Design review: an antibody Fv against a lasso peptide biosynthesis PqqD family chaperone

Target, the PqqD family chaperone from Amycolatopsis halotolerans: MATANDCVRAEKRELTLALQLSDHVTMTSVDDSVVLLDERKGRYWQLNSTAAGILRELVAGSRPEDLRDRLAAASGADRDTVERDMRDFVRQLQSAGLISGR

Starting Fv (each chain numbered sequentially; residues not marked VH or VL are the target's): VH: QVQLQESGPGLVKPSETLSVTCTVSGGSSIGGFYYWGWIRQPPGKGLEWIGSIIGGRITFYNPSLKSRVTISVDTSKNQFSLKLSSVTAADTAVYYCARGGLDETGFGILIVLTYFDHWGQGTLVTVSS VL: DIQMTQSPSTLSASVGDSVTITCRASQSISSYLAWYQQKPGKAPKLLIYKASTLQSGVPSRFSGSGSGTEFTLTISSLQPDDFATYYCQQDDSYPYTFGQGTKLEIK

Predicted structure:
């Protein structure tokens, strides 16, 4: 039978659409960083290497909880702190119209 | 302390190309994070945004001027230039170069804002026969 | 294009007065609005950005407010140096449009 973790993960995947860049947004890698350009508004965002890595993984379809756990392990940061920071990061990009889906 | 200085011919004949160059000094790189813009002001009138360049290579132009305008950079001289082709008397104005501001929104995100926190002194370009 | 409309076009006031200049956008620009001061023969000077944030070195008698489509610049206790032309600018979407200006004159 499925464990409680398996059920929770299944629900999250089923309720969450994959993240993708908005149609008017282009992403360019520069060394370890990323530049996002909103071609509709003419706005330019620069993401540092950590933020760029997170965005690349989520757009490629990595599960948020798996990415959270890898980031926490790599940095030594608390999992709840990493999860909050990732959530806030995604919300900022969504609010700016740079990404769509969940 | 960033400083911007416009240079170029003050008189251009109708149908020719207007050219102004902005030289940037004081530590900011044209290829860096700032939004570098051209704004003009006809004598006694208001301000019009012409276009800007971001990251040393990505340009946005006012759609009303897009067919006639080119903004280019010379990173080795830390300069960016405006060319406006096929000019008429309506293109007579003071031409300003300017730098956009920055805003940090958290978690390694920098927003390059399009308000202009530093301006050159301006240079008058007159289009006349 | 997002049209920016300033009112009034001209404003007469005395030293020590408080004045308010209004800027309206033809569609929501969130808080992406800047205010500039311009004196004759000089480049514009940034006063306020993000609708209400005071630029470094600008006196605290300048303040900005608003979001969405309606914005105000307030200058309290006018000084002689404040008689100039004032412009708003939206920086939400290109073309980054300016208001037509408000000339603040000494009464």
């Amino acid at each position: 039978m499925a464990t409680a973790n398996d059920c929770v993960r299944a629900e999250k995947r089923e309720l969450t659409l994959a993240l993708q860049l908005s149609d008017h947004v282009t992403m360019t890698s520069v060394d370890d960083s990323v530049v996002l350009l909103d071609e509709r508004k003419g706005r330019y965002w620069q993401l540092n290497s950590t933020a760029a890595g997170i965005l690349r993984e989520l757009v490629a379809g990595s599960r948020p909880e798996d990415l959270r756990d890898r980031l926490a392990a790599a940095s030594g940061a608390d999992r709840d702190t990493v999860e909050r920071d990732m959530r806030d990061f995604v919300r900022q990009l969504q609010s700016a119209g740079l990404i769509s889906g969940r | 302390q960033v400083q911007l200085q416009e240079s170029g011919p003050g008189l251009v004949k109708p149908s020719e190309t207007l050219s102004v160059t902005c030289t940037v000094s004081g530590g900011s790189s044209i290829g860096g994070f700032y939004y570098w813009g051209w704004i003009r002001q006809p004598p006694g009138k208001g301000l019009e945004w012409i276009g800007s360049i971001i990251g040393g290579r990505i340009t946005f132009y006012n759609p009303s001027l897009k067919s006639r305008v080119t903004i280019s950079v010379d990173t080795s001289k830390n300069q960016f230039s405006l060319k406006l082709s096929s000019v008429t008397a309506a293109d007579t104005a003071v031409y300003y170069c300017a730098r956009g501001g920055l805003d940090e929104t958290g978690f390694g995100i920098l927003i390059v804002l399009t308000y202009f926190d530093h301006w050159g002194q301006g240079t008058l370009v007159t289009v006349s026969s | 294009d997002i049209q920016m409309t300033q009112s009034p076009s001209t404003l007469s006031a005395s030293v020590g007065d408080s004045v308010t200049i209004t800027c309206r956008a033809s569609q929501s620009i969130s808080s992406y609005l800047a205010w500039y001061q311009q004196k004759p023969g000089k480049a514009p000077k940034l006063l306020i950005y993000k609708a209400s944030t005071l630029q470094s070195g600008v006196p605290s008698r300048f303040s900005g407010s608003g979001s969405g489509t309606e914005f105000t610049l307030t200058i309290s206790s006018l000084q002689p140096d404040d008689f100039a032309t004032y412009y708003c600018q939206q920086d939400d979407s290109y073309p980054y449009t300016f208001g037509q200006g408000t000339k603040l004159e000494i009464k």

All structures and binding outcomes here were computed, and none was measured.

Step 1. The first changes were VH R57E, VH L110I and VL Y94S. VH Arg57 had grazed Thr28, VH Leu110 had paired backbones with Gln46, and VL Tyr94 had done so with Lys41 while resting against Lys41 and Gly42. The variant was predicted to bind about as tightly as the starting design, which remained the reference. VH Glu57 found no lasting partner, but both backbone pairings survived, which may explain the tolerance.

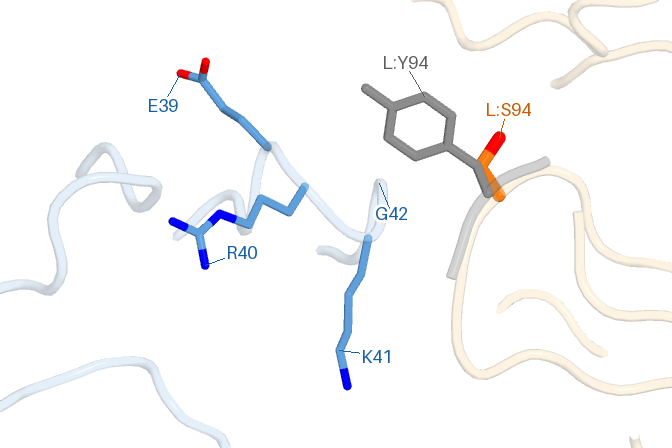
VL Y94S beside target Glu39 to Gly42, with the old side chain gray, the new one orange and target residues blue. Throughout, dashed lines are the polar contacts of just the one model drawn; the text goes by what most predictions agree on, which may be fewer bonds.

Step 2. VH I54E in CDR-H2 came with VL Y32I in CDR-L1. VH Ile54 had lain against Tyr44, and VL Tyr32 against Arg43. This binder underperformed the reference in the prediction and was dropped. It could not be placed reliably, so its contacts were unknown. A carboxylate beside an aromatic ring may have been costly, as may the loss of a ring beside arginine.

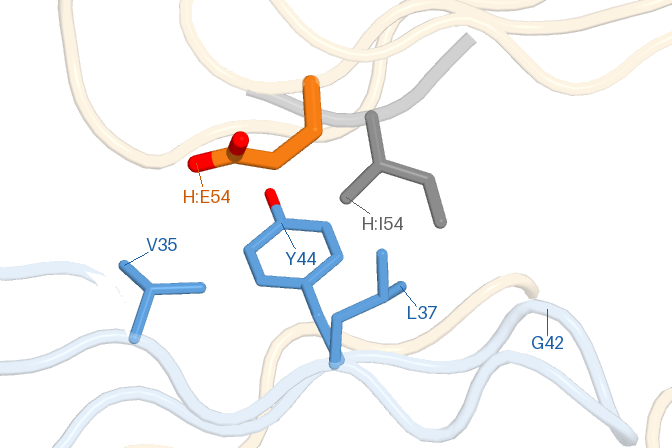
VH I54E with target Val35, Leu37, Gly42 and Tyr44.

Step 3. VL D91S and VL Y94I altered CDR-L3, where VL Asp91 had hydrogen-bonded to Arg43 through its backbone and VL Tyr94 had covered Lys41 and Gly42. Carrying both, the binder was expected to attach about as firmly, and the reference stood. Its modelled position was uncertain, making this weak evidence of tolerance.

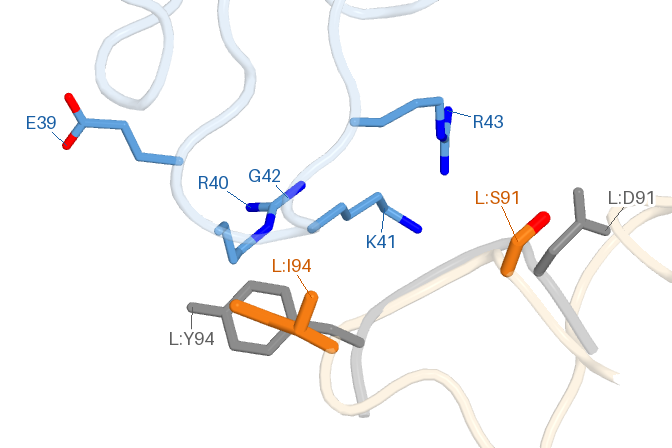
VL Y94I and D91S with target Glu39 to Arg43.

Step 4. VH I54V was paired with VH T105I in CDR-H3. VH Ile54 had touched Tyr44, and VH Thr105 had hydrogen-bonded to helical Gln92. The variant was predicted to bind more tightly and became the reference. VH Val54 still met Tyr44, while VH Ile105 only brushed Trp45 and Gln92. VH Tyr35 gained contact with Tyr44, VH Phe107 with Gln92 and VH Ile111 with Arg43, though VH Ile109 left Gln92. Better surrounding packing may have outweighed the lost hydrogen bonds, but neither change was isolated.

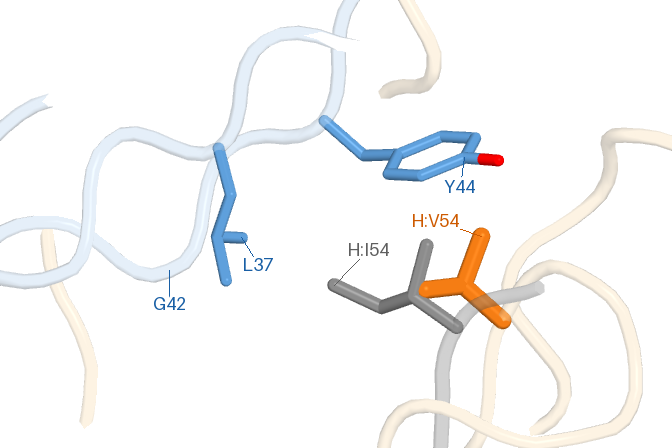
VH I54V with target Leu37, Gly42 and Tyr44.

Step 5. VH V54W and VL Y96Q replaced a valine that lay against Tyr44 and a tyrosine that hydrogen-bonded to the backbone of Lys41 and Gly42. The binder bearing them fell far below the reference in predicted binding and was discarded. No dependable arrangement emerged. Tryptophan may have crowded Tyr44, or the shorter glutamine may have failed to reach the loop.

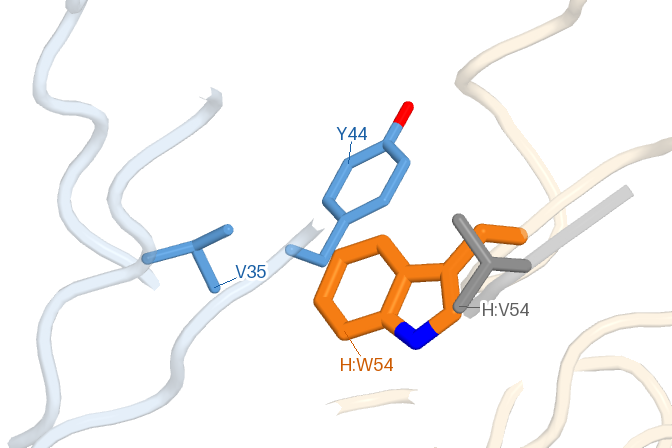
VH V54W with target Val35 and Tyr44.

Step 6. VH F107Y added a hydroxyl to a CDR-H3 ring that sat against helical Asp88, Phe89 and Gln92. Carrying it, the binder was expected to attach much more firmly, and it became the reference. VH Tyr107 lay against Asp85, Asp88 and Phe89 and hydrogen-bonded to Asp88. The gain belonged to this lone change, probably because tyrosine retained aromatic packing while offering a donor to an acidic surface.

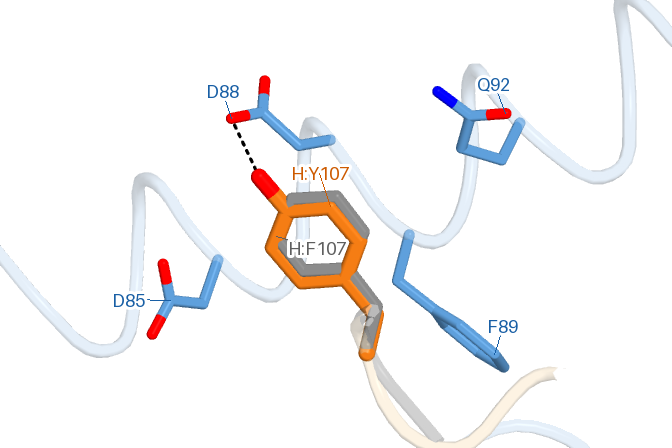
VH F107Y with target Asp85, Asp88, Phe89 and Gln92.

Step 7. VH G108H and VH V112M enlarged residues that had paired backbones with Asn48 and Tyr44 respectively, the valine also touching Tyr44 with its side chain. The variant was predicted to bind far less tightly and was rejected. Both pairings held, VH His108 added contacts with Asn48 and Ala51, and VH Met112 reached Gln46. However, VH Tyr107 lost Asp85 and Asp88, suggesting that the added bulk displaced a more valuable interaction.

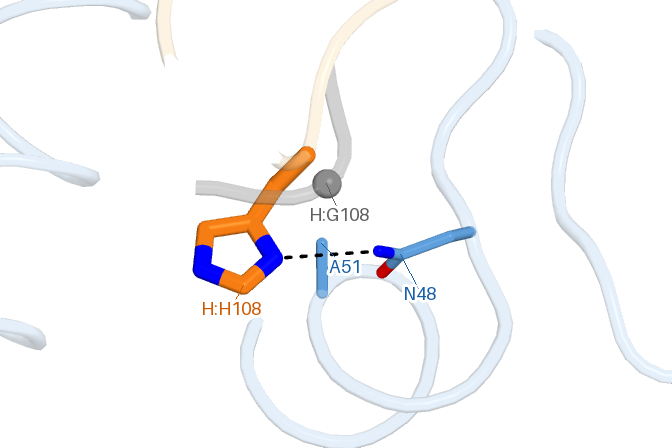
VH G108H with target Asn48 and Ala51.

Step 8. VH G108R accompanied VL Y32K. The glycine had paired with the Asn48 backbone, and the tyrosine had rested on Arg43. In the prediction this binder greatly underperformed the reference, which was retained. VH Arg108 touched Asn48 without the backbone bond, and VH Tyr107 again lost Asp88, pointing to the loss of glycine as a shared cause. VL Lys32 still met Arg43, but the like charges may have repelled.

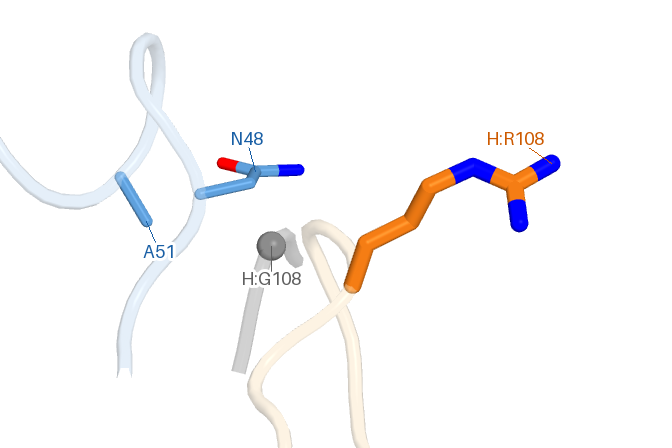
VH G108R with target Asn48 and Ala51.

Step 9. VH F60S and VH Y107F removed a ring from Leu37 and Gly42 and the hydroxyl bonded to Asp88. So changed, the binder was expected to attach about as firmly, leaving the reference in place. VH Phe107 kept its helix packing without the hydrogen bond. VH Ser60 bonded to Tyr44 and VH Phe33 spread onto Val30, Ser33 and Val35, while VH Tyr35 and VL Asp91 lost their bonds to Gly42 and Arg43. Given step 6, the new contacts may have offset a real loss.

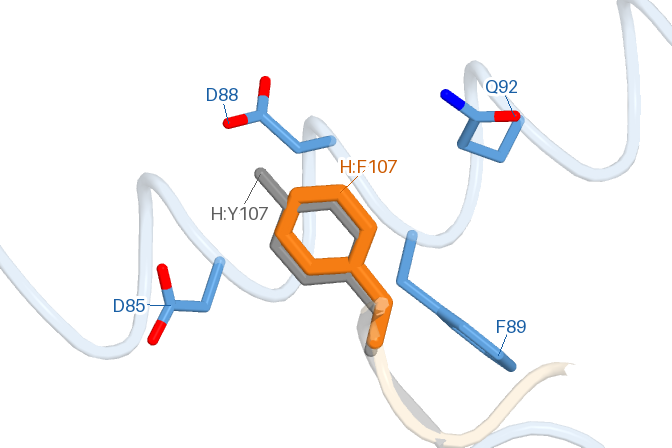
VH Y107F with target Asp85, Asp88, Phe89 and Gln92.

Step 10. VH I105S, L110P and V112A all fell in CDR-H3. The isoleucine had touched Gln92, while the leucine and valine had paired backbones with Gln46 and Tyr44. The variant was predicted to bind far less tightly and was set aside, with no trustworthy model of its contacts. Proline lacks an amide hydrogen and plausibly broke the pairing with the target strand, although the smaller side chains at the other sites could also have cost packing.

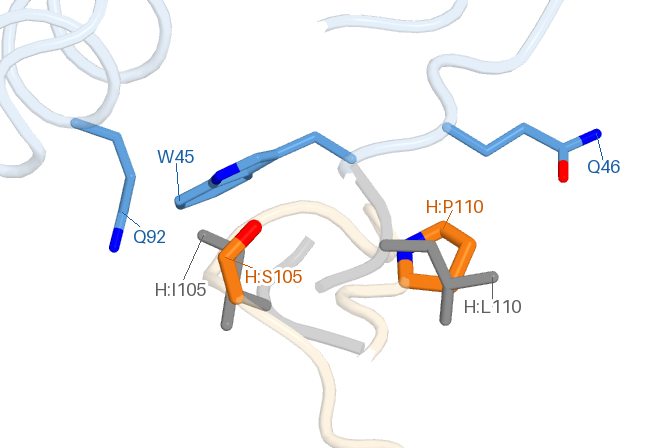
VH L110P and I105S with target Trp45, Gln46 and Gln92.

Step 11. VH Y107I and VH L110Y replaced the tyrosine on Asp85, Asp88 and Phe89 and the leucine paired with Gln46. This binder did far worse than the reference in the computation and was not kept. VH Tyr110 preserved the pairing and leaned on Gln46, but VH Ile107 merely skimmed Gln92. VH Ile109 also left Trp45, and VH Tyr35 lost its Gly42 bond. Losing the helix contacts probably contributed, though the changes were not separated.

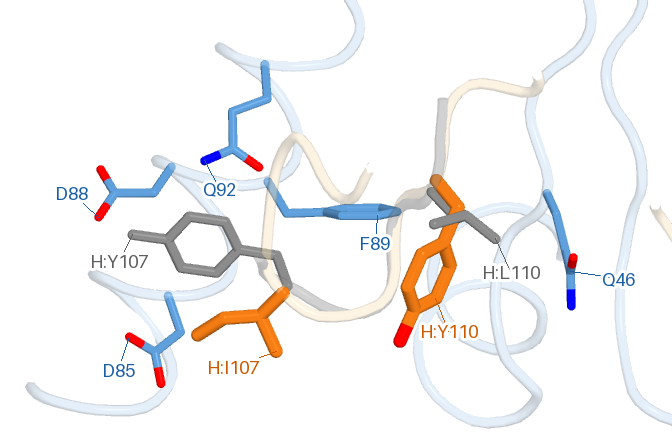
VH Y107I and L110Y with target Gln46, Asp85, Asp88, Phe89 and Gln92.

Step 12. VH G55Y and I58P in CDR-H2 were combined with VH Y107E. The glycine had grazed Tyr44, the isoleucine had touched Leu37, and the tyrosine had held the helix at Asp88. Carrying all three, the binder was expected to attach more firmly and became the reference. The new side chains explained little: VH Tyr55 and VH Glu107 had no stable contacts, and VH Pro58 only brushed Tyr44. Elsewhere, VH Arg57 bonded to Thr28, VH Phe33 reached Val35 and VH Tyr35 settled on Gly42. A reshaped CDR-H2 may have more than repaid the lost helix contacts.

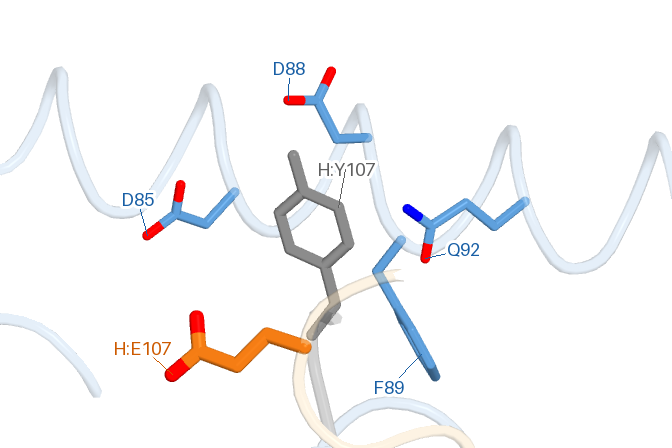
VH Y107E with target Asp85, Asp88, Phe89 and Gln92.

Step 13. VH R57M and VL D92N each removed a charge. VH Arg57 had bonded to Thr28 and lain across Val35 and Tyr44, and VL Asp92 had formed salt bridges with Lys41 and Arg43. The variant was predicted to bind less tightly and was dropped. VH Met57 retained the packing without the Thr28 bond, and VL Asn92 kept only a backbone bond to Arg43. Lost charge pairing with this basic patch was a plausible cause, though not an isolated one.

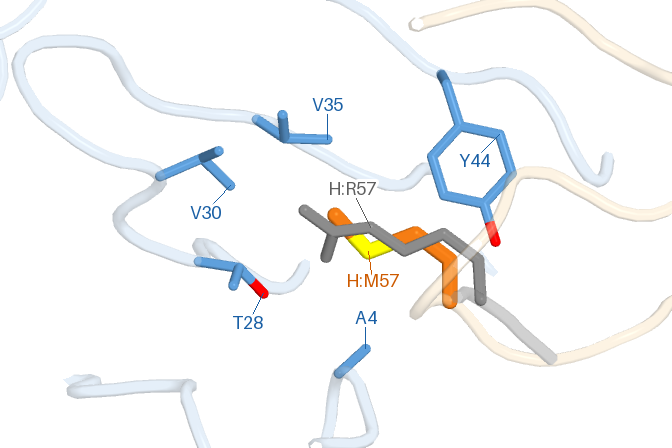
VH R57M with target Thr28, Val30, Val35 and Tyr44.

Step 14. VH I111L moved the branch point of a side chain that sat against Arg43 and Trp45. The binder bearing it underperformed the reference in the prediction and was not adopted. VH Leu111 touched the same residues, but Arg43 lost its salt bridge with VL Asp92 and its contact with VH Leu113. The altered shape may have nudged Arg43, at a cost that new CDR-H2 contacts did not cover.

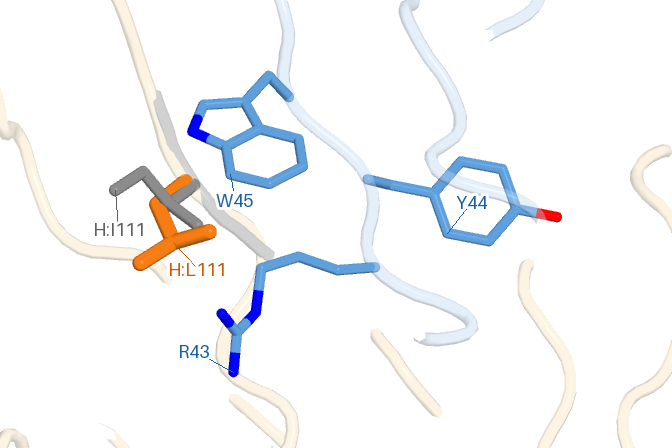
VH I111L with target Arg43, Tyr44 and Trp45.

Step 15. VH E107Y was made together with VH I111L. The glutamate had lacked a steady partner, and the isoleucine had touched Arg43 and Trp45. With both, the binder was expected to attach more firmly, and it became the reference. VH Tyr107 covered Asp85, Asp88, Phe89 and Gln92 and restored the Asp88 hydrogen bond. VH Leu111 held the same partners, while VH Arg57 let go of Thr28. Since leucine alone had lowered predicted binding, the gain most likely came from tyrosine replacing an acid near acidic residues.

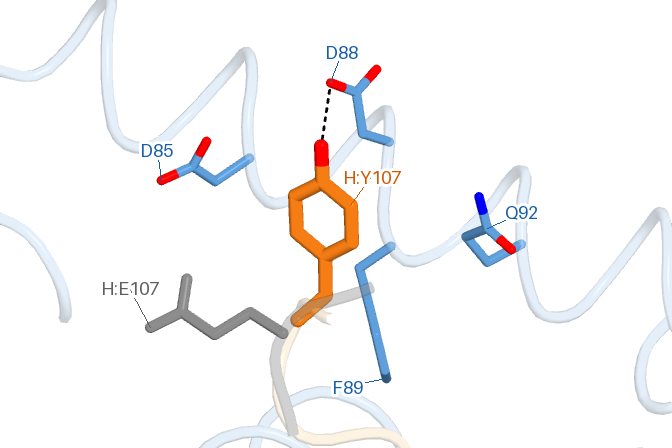
VH E107Y with target Asp85, Asp88, Phe89 and Gln92.

Step 16. VH P58I and VL Y94S replaced a proline that grazed Tyr44 and a tyrosine that covered Arg40, Lys41 and Gly42. The variant was predicted to bind far less tightly and was rejected. VL Ser94 kept only the Lys41 backbone pairing, VH Ile58 had no steady contact, and VH Tyr55 took the place of VH Arg57 on Val35 and Tyr44. Because VL Y94S had been tolerated in step 1, proline may have been holding the revised CDR-H2 in shape, or the VL ring may have mattered more here.

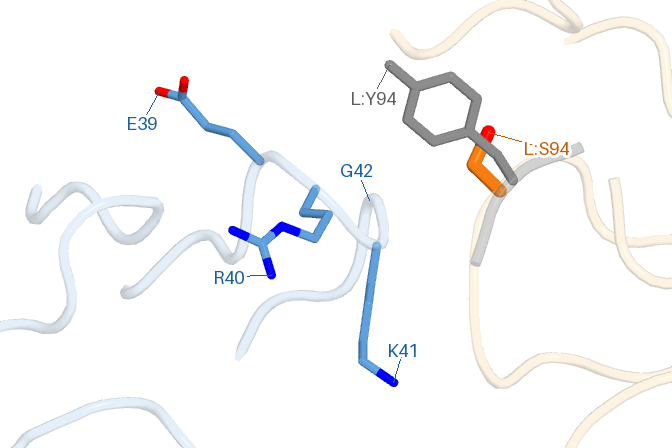
VL Y94S with target Glu39 to Gly42.

Step 17. VH Y35F in CDR-H1 accompanied VH G108N. The tyrosine had bonded to the Gly42 backbone and touched Gly42 and Tyr44, and the glycine had paired with Asn48. This binder underperformed the reference in the prediction and was discarded. VH Phe35, lacking the hydroxyl, scarcely met Gly42. VH Asn108 added contacts with Asn48 and Ala51, but VH Tyr107 lost Asp88 and Phe89. Echoing steps 7 and 8, this suggested that a side chain at VH position 108 dislodged its neighbour.

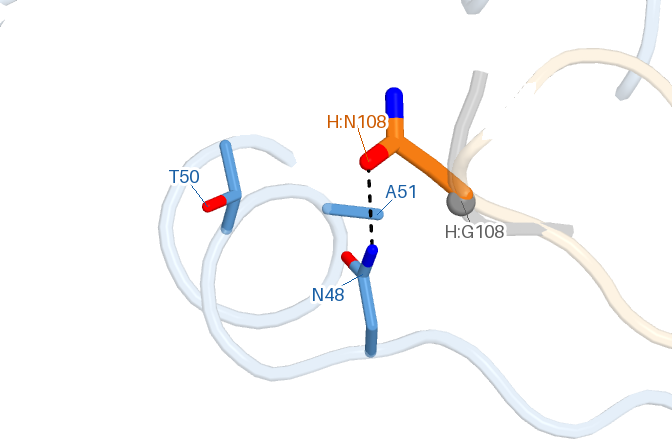
VH G108N with target Asn48, Thr50 and Ala51.

The best design came from step 15 and carried VH I54V, G55Y, I58P, T105I, F107Y and I111L, with VL unchanged. It was predicted to bind far more tightly than the start, through a confidently modelled interface.

Final design: VH: QVQLQESGPGLVKPSETLSVTCTVSGGSSIGGFYYWGWIRQPPGKGLEWIGSIVYGRPTFYNPSLKSRVTISVDTSKNQFSLKLSSVTAADTAVYYCARGGLDEIGYGILLVLTYFDHWGQGTLVTVSS VL: DIQMTQSPSTLSASVGDSVTITCRASQSISSYLAWYQQKPGKAPKLLIYKASTLQSGVPSRFSGSGSGTEFTLTISSLQPDDFATYYCQQDDSYPYTFGQGTKLEIK

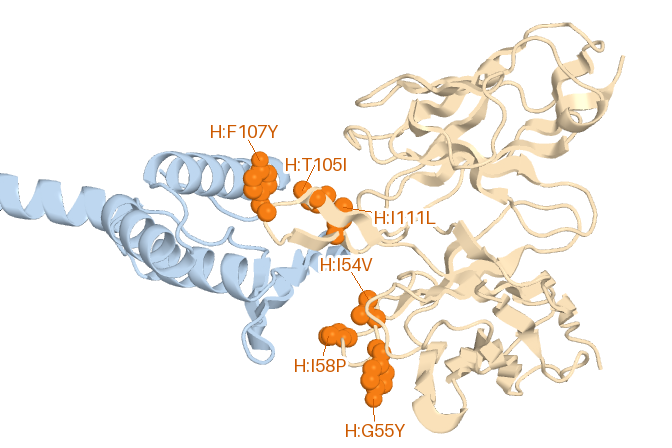
The final complex, with the target pale blue, the binder pale orange and side chains that differ from the start as orange spheres.

The predictions favored a CDR-H3 that paired its backbone with Tyr44, Gln46 and Asn48 through VH Val112, Leu110 and Gly108, while aliphatic side chains at VH 109 and 111 covered Trp45 and its neighbours. The best-supported choice was tyrosine at VH 107, resting on Phe89 and hydrogen-bonding to Asp88, with glycine beside it. Around Leu37, Val35 and Tyr44, the preferred design offered a compact hydrophobic residue at VH 54, arginine at VH 57, proline at VH 58 and phenylalanine at VH 33 and 60. The basic stretch from Arg40 to Arg43 suited an acid at VL 92, rings at VL 32 and 94, and tyrosine hydroxyls at VH 35 and VL 96 directed at its backbone.

The predictions disfavored replacing VH Gly108, putting proline at VH 110, placing charge or bulk at VH 54, and making VL 32 positive or VL 92 neutral, although each was tested only alongside other changes. Added contacts were of little predicted value when they displaced the helix hydrogen bond or disturbed the pairing with Arg43.